# Reading a nanobody interface with a Rhizobium DUF6894 protein

The target is a DUF6894 domain-containing protein from Rhizobium.

Target sequence: MLYYFNLCSDDWIDIDQQGVDLPTLEDARREADRAAREMVAELVLENRRIDGLRFEIADQDGNRLETVRFRDVIRFE

Starting nanobody, numbered sequentially along the chain: QLQLVESGGGLVQAGGSMRLSCAASRNFRYWYAGWHRQAPGKQRELVAKIFNDGTDYADSVKGRFTISRDNTKNTVYLQMNSLKVEDTAVYYCAAAFGGPLLEYWGQGTQVTVSS

Co-folded model of the target and the binder:
């Protein structure tokens, strides 16, 4: 199934018009988590804030299926 | 750090075509990517940008240049057709997300258009 990974902030949205073909929503969540971790690493290296950034996973009809917040992909103990 | 490496530049006759490539060191599917150019004695200017299949072009290249992306190769392309002498410049690849807050650049590739 195609899953669409919209990159969102408080001020703007980057709509994913291509999508990624993945077997399940859990796989889509893992893809969003993987991508977010890489992007957070770049933001941290450049001393940038990450608050407000998230992926909003959608289906082909634009229905929002899940949100993966950048701040939630970092593990704190 | 994300690294960008341009290739495909060189010498071409006016009216000819050339394709530039920009290879990223890791997946940058969710980033803006784009091409800028700087001619001798001029300021760097945006040529084309792409994000998630949305594209935008400078007026001077619209209809002649096409930006595209291959996410399986972590590569962005600039197809340049109907080249003119005024297209002569160093072409730089750039990638960004979060607006202008995080932006990386390649070293550039020379494009020279002879009459």
């Amino acid at each position: 199934m195609l899953y669409y990974f919209n990159l969102c902030s408080d001020d703007w949205i980057d709509i994913d018009q291509q999508g990624v073909d993945l077997p399940t929503l859990e796989d889509a969540r893992r893809e969003a988590d993987r991508a977010a971790r890489e992007m957070v690493a770049e933001l941290v290296l450049e001393n940038r804030r990450i608050d407000g950034l998230r992926f909003e996973i959608a289906d082909q009809d634009g229905n929002r299926l899940e949100t993966v917040r950048f701040r939630d992909v970092i593990r704190f103990e | 750090q994300l690294q960008l490496v341009e290739s495909g530049g060189g010498l071409v006759q006016a009216g000819g075509s050339m394709r530039l490539s920009c290879a990223a060191s890791r997946n940058f599917r969710y980033w803006y990517a784009g091409w800028h150019r700087q001619a001798p004695g001029k300021q760097r200017e945006l040529v084309a940008k792409i994000f998630n299949d949305g594209t935008d072009y400078a007026d001077s290249v619209k209809g002649r240049f096409t930006i595209s992306r291959d996410n399986t190769k972590n590569t962005v392309y600039l197809q340049m057709n109907s080249l003119k002498v005024e297209d002569t410049a160093v072409y730089y690849c750039a990638a960004a997300f979060g607006g202008p807050l995080l932006e990386y650049w390649g070293q550039g590739t020379q494009v020279t258009v002879s009459s």

Every structure and outcome here is a computed prediction, with no binding measurements behind it.

## The aromatic side chains of CDR1 and CDR3

Is predicted binding enhanced by the binder mutations Tyr32Asn and Phe97Trp? No, it is greatly diminished. In the starting design, Tyr32 in CDR1 lies against the target's Asp14 and hydrogen-bonds to it, while Phe97 in CDR3 rests on the target's hydrophobic Leu7, Met39 and Leu43. This candidate cannot be placed reliably on the target. Asparagine may be too short, or tryptophan too bulky, but their effects cannot be separated. The starting design remains the parent sequence, the best so far and the base for further mutations.

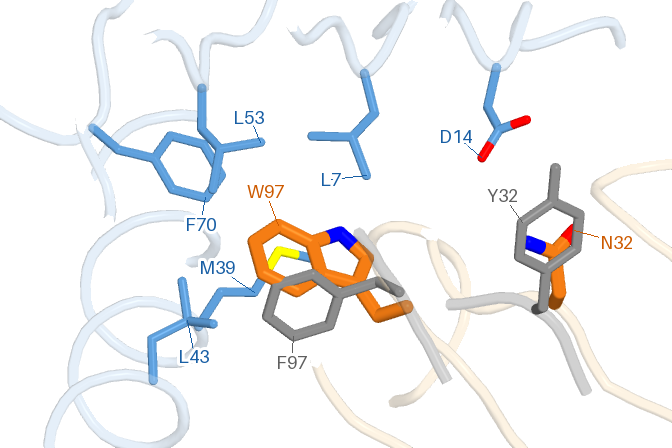
Phe97Trp and Tyr32Asn, with old side chains in gray, new ones in orange and target residues, including Leu7, Asp14, Met39 and Leu43, in blue. Only one of the repeated predictions is pictured each time, with dashes for its possible hydrogen bonds; only those that persist from model to model count as bonds in the text.

Do Asn27Arg in CDR1 and Tyr104Asn in CDR3 make the nanobody bind better in the model? No, it is predicted to bind far worse, and both are dropped. Asn27 only grazes the target's Arg34 and Glu38. Tyr104 is more engaged, lying across the target's Glu42 and Glu46 and hydrogen-bonding to Glu42. No dependable complex emerges for the candidate. Losing the ring could be costly, as could bringing a positive charge near the target's Arg34.

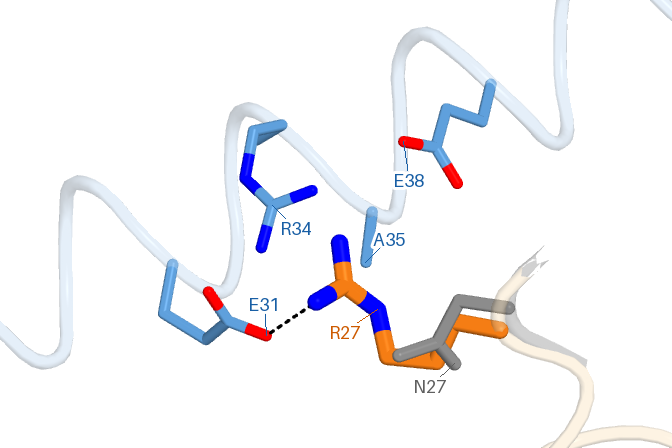
Asn27Arg beside the target's Glu31, Arg34, Ala35 and Glu38.

Does pairing Asn27Glu with Tyr30Val, both in CDR1, represent an improvement? No, it is a large predicted regression, so the parent sequence stays. Tyr30 nestles among the target's Phe5, Ala35, Met39 and Phe55 and hydrogen-bonds to its Glu31. Valine is hydrophobic but has neither the reach nor the hydroxyl of tyrosine. That could explain the result, although the candidate's placement is uncertain and the new glutamate may contribute.

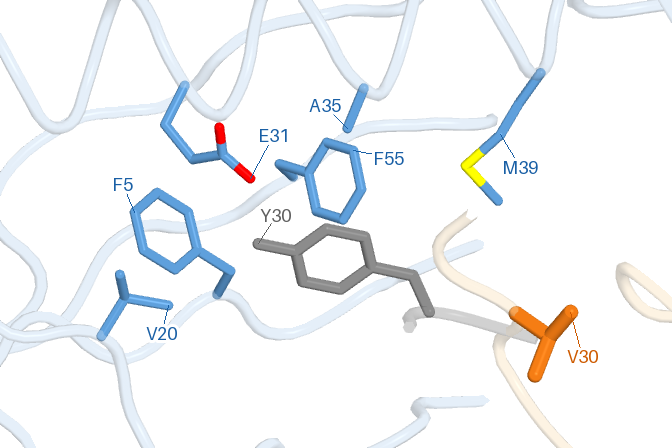
Tyr30Val, with the candidate laid onto the earlier design's pose, among the target's Phe5, Glu31, Ala35, Met39 and Phe55.

Compared with the parent sequence, does Tyr104Asn alone improve binding? No, predicted binding declines, and the mutation is set aside. The model no longer settles on a bound arrangement. With only this change made, the loss belongs to position 104. A short amide probably cannot replace a ring that covers the stems of the target's Glu42 and Glu46. The decline is smaller than with Asn27Arg included, suggesting that the arginine adds a cost in that pairing.

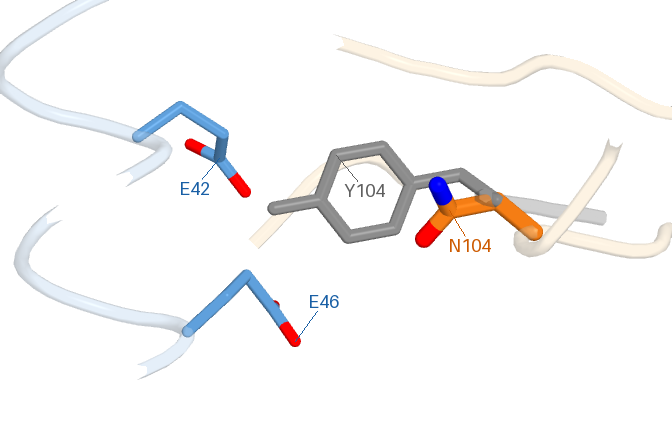
Tyr104Asn next to the target's Glu42 and Glu46.

## Around the target's Trp12 and Asp16

Is binding enhanced by Asn52Gln in CDR2 together with Gly99Pro in CDR3? Yes, the prediction improves, and this candidate becomes the parent sequence. Gly99 has no consistent partner, whereas Pro99 sits against the target's Trp12. Proline rings often pair well with aromatic faces, and they also stiffen loops.

Gln52 still touches the target's Asp16 but lacks the hydrogen bond from Asn52 to the backbone of the target's Ile15. The binder's Phe51 also loses contact with the target's Asp14. The pair is favorable overall, but this comparison cannot apportion the gain.

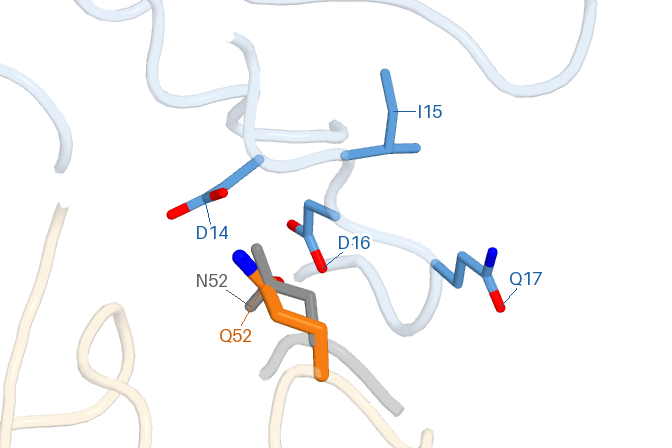
Asn52Gln alongside the target's Asp14, Ile15, Asp16 and Gln17.

Do Gly98Trp and Pro99Val, neighbors in CDR3, make the nanobody bind better? No, it is expected to bind much worse, and neither is kept. Gly98 only brushes the target's Trp12, and both new side chains lie against that ring. Elsewhere, the binder's Tyr104 loses its contact with the target's Glu46. Glycine and proline have unusual backbone preferences, so replacing them may reshape the loop at a cost that touching Trp12 cannot repay.

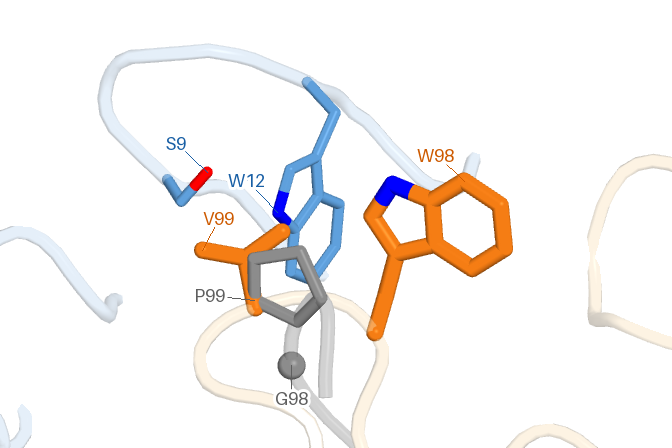
Pro99Val and Gly98Trp near the target's Ser9 and Trp12, with the old binder laid onto the new pose.

Does the candidate with Arg29Asn in CDR1 and Tyr104His in CDR3 represent an improvement? No, the model shows a steep regression, leaving the parent sequence unchanged. Arg29 forms a salt bridge with the target's Asp16 and a hydrogen bond to the backbone of its Gly19. Asparagine lacks that charge and length, and histidine may cover the target's Glu42 and Glu46 less well than tyrosine does. Without a trustworthy structure for the candidate, either explanation remains open.

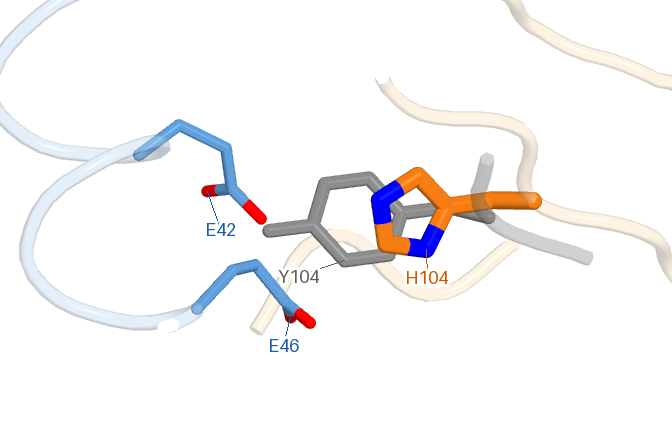
Tyr104His with the target's Glu42 and Glu46.

Against the parent sequence, does Gln52Asn, which returns CDR2 to its starting sequence, improve binding? Yes, predicted binding improves, and the mutation is carried forward. Asn52 regains its hydrogen bond to the backbone of the target's Ile15 and touches the target's Asp16 and Gln18. The binder's Phe51 again meets the target's Asp14, which also gains a hydrogen bond from the binder's Gly98 backbone.

The shorter amide seems to fit this loop better. This new parent sequence differs from the start only by Gly99Pro, so the earlier gain can now be assigned to the proline.

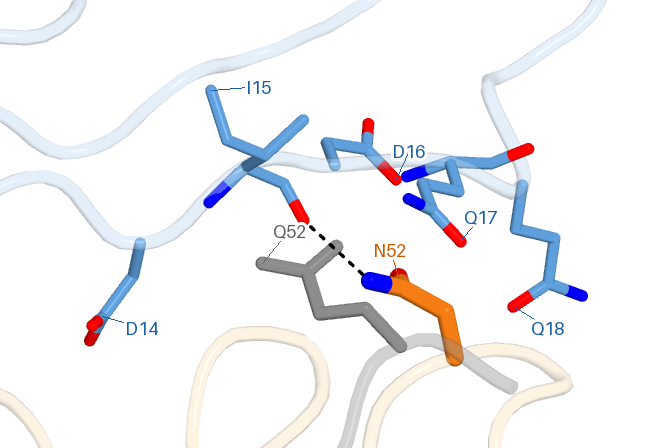
Gln52Asn beside the target's residues Asp14 through Gln18.

## CDR1 and the target's helix

Is binding enhanced by Arg26Ser in CDR1 combined with Pro99Phe in CDR3? No, it is sharply diminished in the prediction, and the pair is discarded. Arg26 makes a salt bridge with the target's Glu42, and Pro99 leans on the target's Trp12, but neither replacement finds a stable partner. Other contacts go too: those of the binder's Asn52, Gly98 and Leu101 with the target's Gln18, Asp14 and Trp12, respectively. The spread of these losses hints at a shifted CDR3, though the missing charge may also matter.

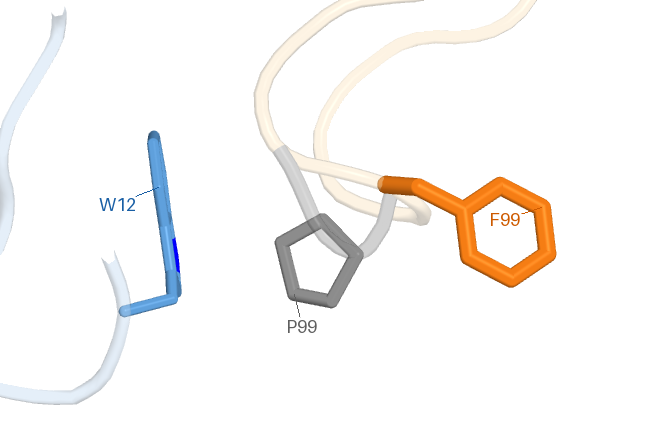
Pro99Phe and the target's Trp12.

Do the CDR1 mutations Trp31Tyr and Tyr32His make the nanobody bind better? No, modelled binding is worse, so the parent sequence stands. Position 31 trades contact with the target's Glu42 for its Met39, while His32 keeps both the hydrogen bond and the packing with the target's Asp14. The binder's Asn52, Gly98 and Leu101 lose the same contacts as in the previous candidate. Smaller rings may therefore alter how the other loops sit, even while touching the target themselves.

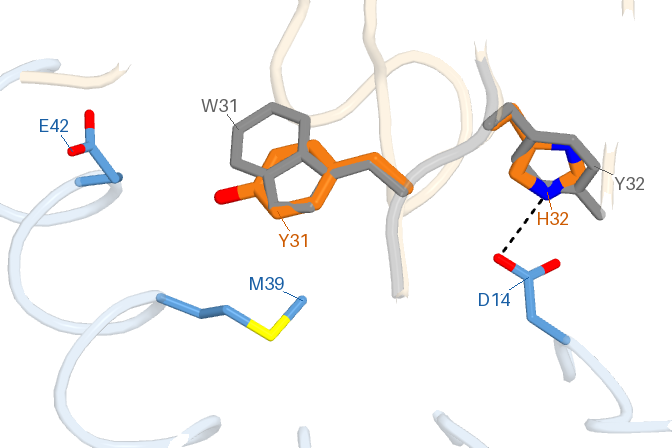
Tyr32His and Trp31Tyr with the target's Asp14, Met39 and Glu42.

## CDR2 and the target's acidic loop

Does Asn52Arg in CDR2 with Gly98Met in CDR3 represent an improvement? No, it is a major computed regression, and the candidate is left behind. In the parent sequence, Asn52 hydrogen-bonds to the backbone of the target's Ile15, and the Gly98 backbone bonds to the target's Asp14. With long side chains at both positions, no convincing bound structure appears. Crowding is plausible, as is the loss of a turn that needs glycine, but this pair alone cannot show which mutation is responsible.

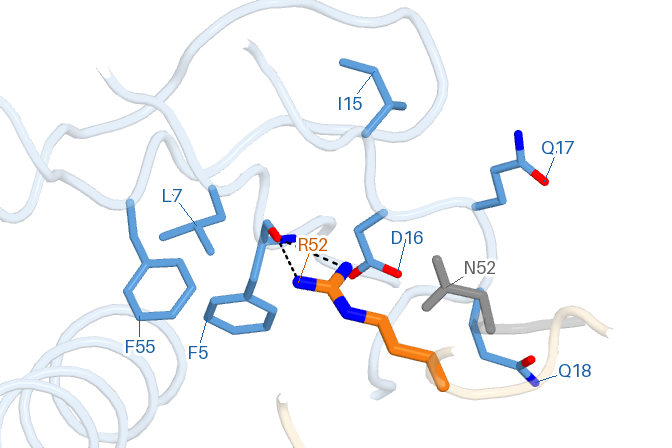
Asn52Arg near the target's Phe5, Ile15, Asp16, Gln17 and Gln18.

Compared with the parent sequence, does Asn52Arg with its CDR2 neighbor Asp53Ser improve binding? Yes, predicted binding improves, and both enter the parent sequence. Arg52 forms salt bridges with the target's Asp14 and Asp16 and hydrogen-bonds to the target's backbone at Phe5 and Asp14. Its own backbone pairs with that of the target's Gln17. Ser53 rests on that glutamine, whereas Asp53 only skims the target's Gln18.

Elsewhere, the binder's Tyr30 gains packing against the target's Glu31. The binder's Arg29 gives up its bonds to the target's Asp16 and Gly19, and Tyr32 its hydrogen bond to the target's Asp14. Adding a positive charge and removing a negative one plausibly suits this acidic loop. Since arginine can be accommodated here, suspicion for the previous result shifts toward Gly98Met, unless Arg52 depends on Ser53.

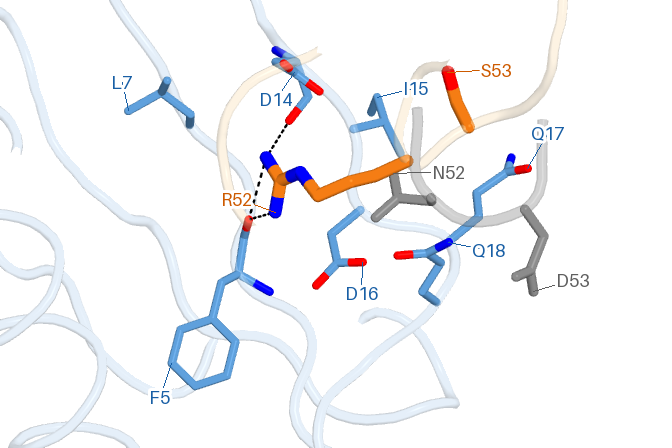
Asn52Arg and Asp53Ser with the target's Phe5, Asp14, Asp16, Gln17 and Gln18.

## The hydrophobic patch and its polar surroundings

Is binding enhanced by Tyr30Trp in CDR1 and Gly98Ala in CDR3? No, it is predicted to fall a long way, and neither is retained. Tyr30 fits among the target's Phe5, Glu31, Ala35, Met39 and Phe55, while Gly98 now only just reaches the target's Trp12. The candidate's position on the target is unresolved. Tryptophan is larger and lacks tyrosine's hydroxyl, and even alanine's methyl group could disturb a tight turn, so either mutation might be responsible.

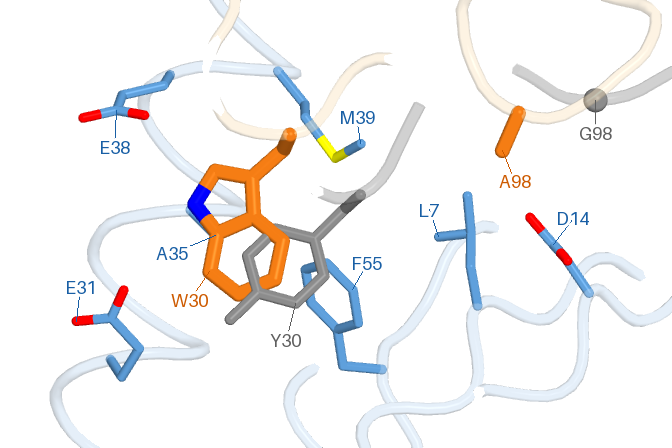
Tyr30Trp and Gly98Ala among the target's Asp14, Glu31, Ala35, Met39 and Phe55.

Does Arg26Ile in CDR1 make the nanobody bind better? No, predicted binding stays about the same, and arginine is kept. In this parent sequence, Arg26 makes only glancing contact with the target's Glu42, its salt-bridge partner in earlier designs. Ile26 settles against that glutamate, while the binder's Tyr104 loses its packing there. The changes may offset each other, and the charge at position 26 appears dispensable in this setting.

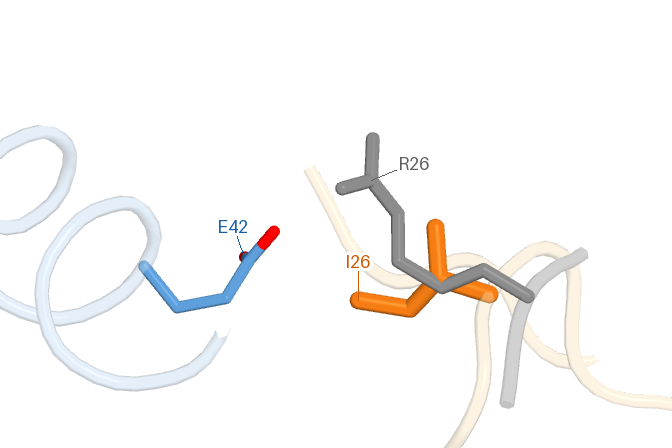
Arg26Ile beside the target's Glu42.

Does combining Tyr30Asp in CDR1 with Tyr104Trp in CDR3 represent an improvement? No, the predicted regression is severe, and the parent sequence holds. The candidate yields no reliable complex to inspect. Aspartate would put a negative charge into the target's hydrophobic patch, close to its acidic Glu31. Tryptophan keeps an aromatic surface but may not reproduce Tyr104's hydrogen bond to the target's Glu42. Both changes could contribute.

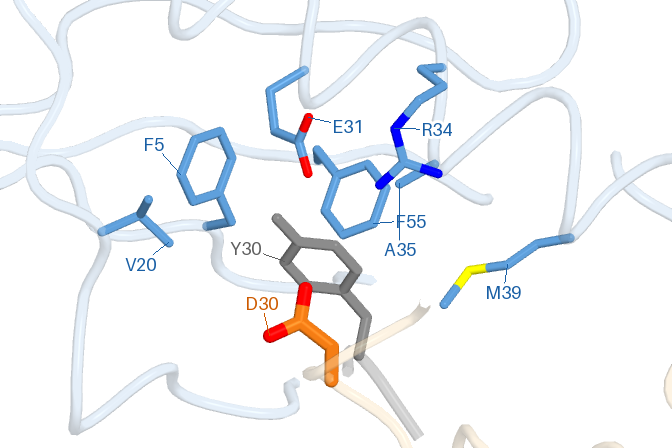
Tyr30Asp with the target's Phe5, Glu31, Ala35, Met39 and Phe55.

Set against the parent sequence, does Ser53Thr in CDR2 improve binding? No, predicted binding declines greatly, and serine stays. Ser53 sits against the target's Gln17, which Thr53 scarcely reaches, and the backbone hydrogen bond between the binder's Arg52 and that glutamine disappears. Threonine adds only a methyl group, but branching so near the main chain may prevent the backbones from lining up.

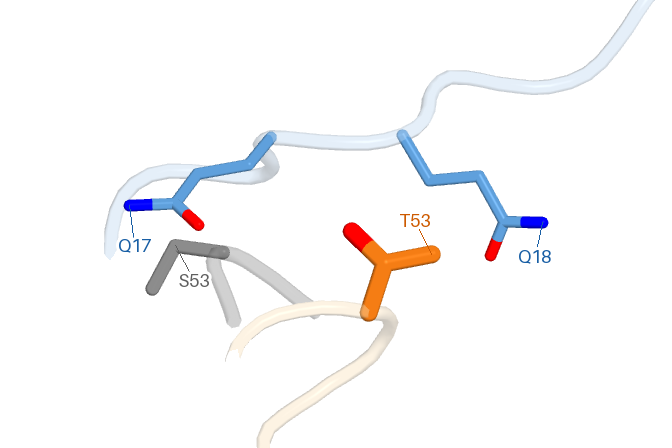
Ser53Thr near the target's Gln17 and Gln18, with the old binder laid onto the new pose.

## The whole interface

The best design overall carries Asn52Arg, Asp53Ser and Gly99Pro, and it is predicted to bind far better than the start.

Its sequence: QLQLVESGGGLVQAGGSMRLSCAASRNFRYWYAGWHRQAPGKQRELVAKIFRSGTDYADSVKGRFTISRDNTKNTVYLQMNSLKVEDTAVYYCAAAFGPPLLEYWGQGTQVTVSS

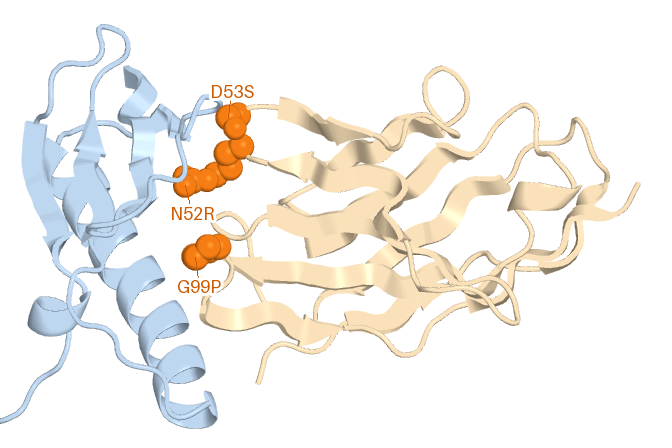
The whole final complex, with the target in pale blue, the binder in pale orange and side chains that differ from the start as orange spheres.

The predictions favor a binder that covers the target's hydrophobic patch with Tyr30 and Phe97 and lines the helix around the target's Glu42 and Glu46 with Trp31, Leu102 and Tyr104. The framework residues Gln1 and Leu2 add hydrogen bonds to those glutamates. Of these binder positions, only 104 is tested alone, so the case for the others rests on contacts and, for some, paired mutations.

At the target's acidic loop, the favored combination is a long, positive arginine at binder position 52 beside a small, unbranched serine at 53. Near the target's Trp12, the predictions prefer proline at binder position 99, with Gly98 before it and Leu101 sharing the contact. Binder position 26 accepts either arginine or isoleucine.

The predictions argue directly against threonine at 53, glutamine at 52 and asparagine at 104. They also suggest caution in replacing the binder's Tyr30, Tyr32, Gly98 or Pro99, since every candidate that does so fares worse, though always with a second mutation present.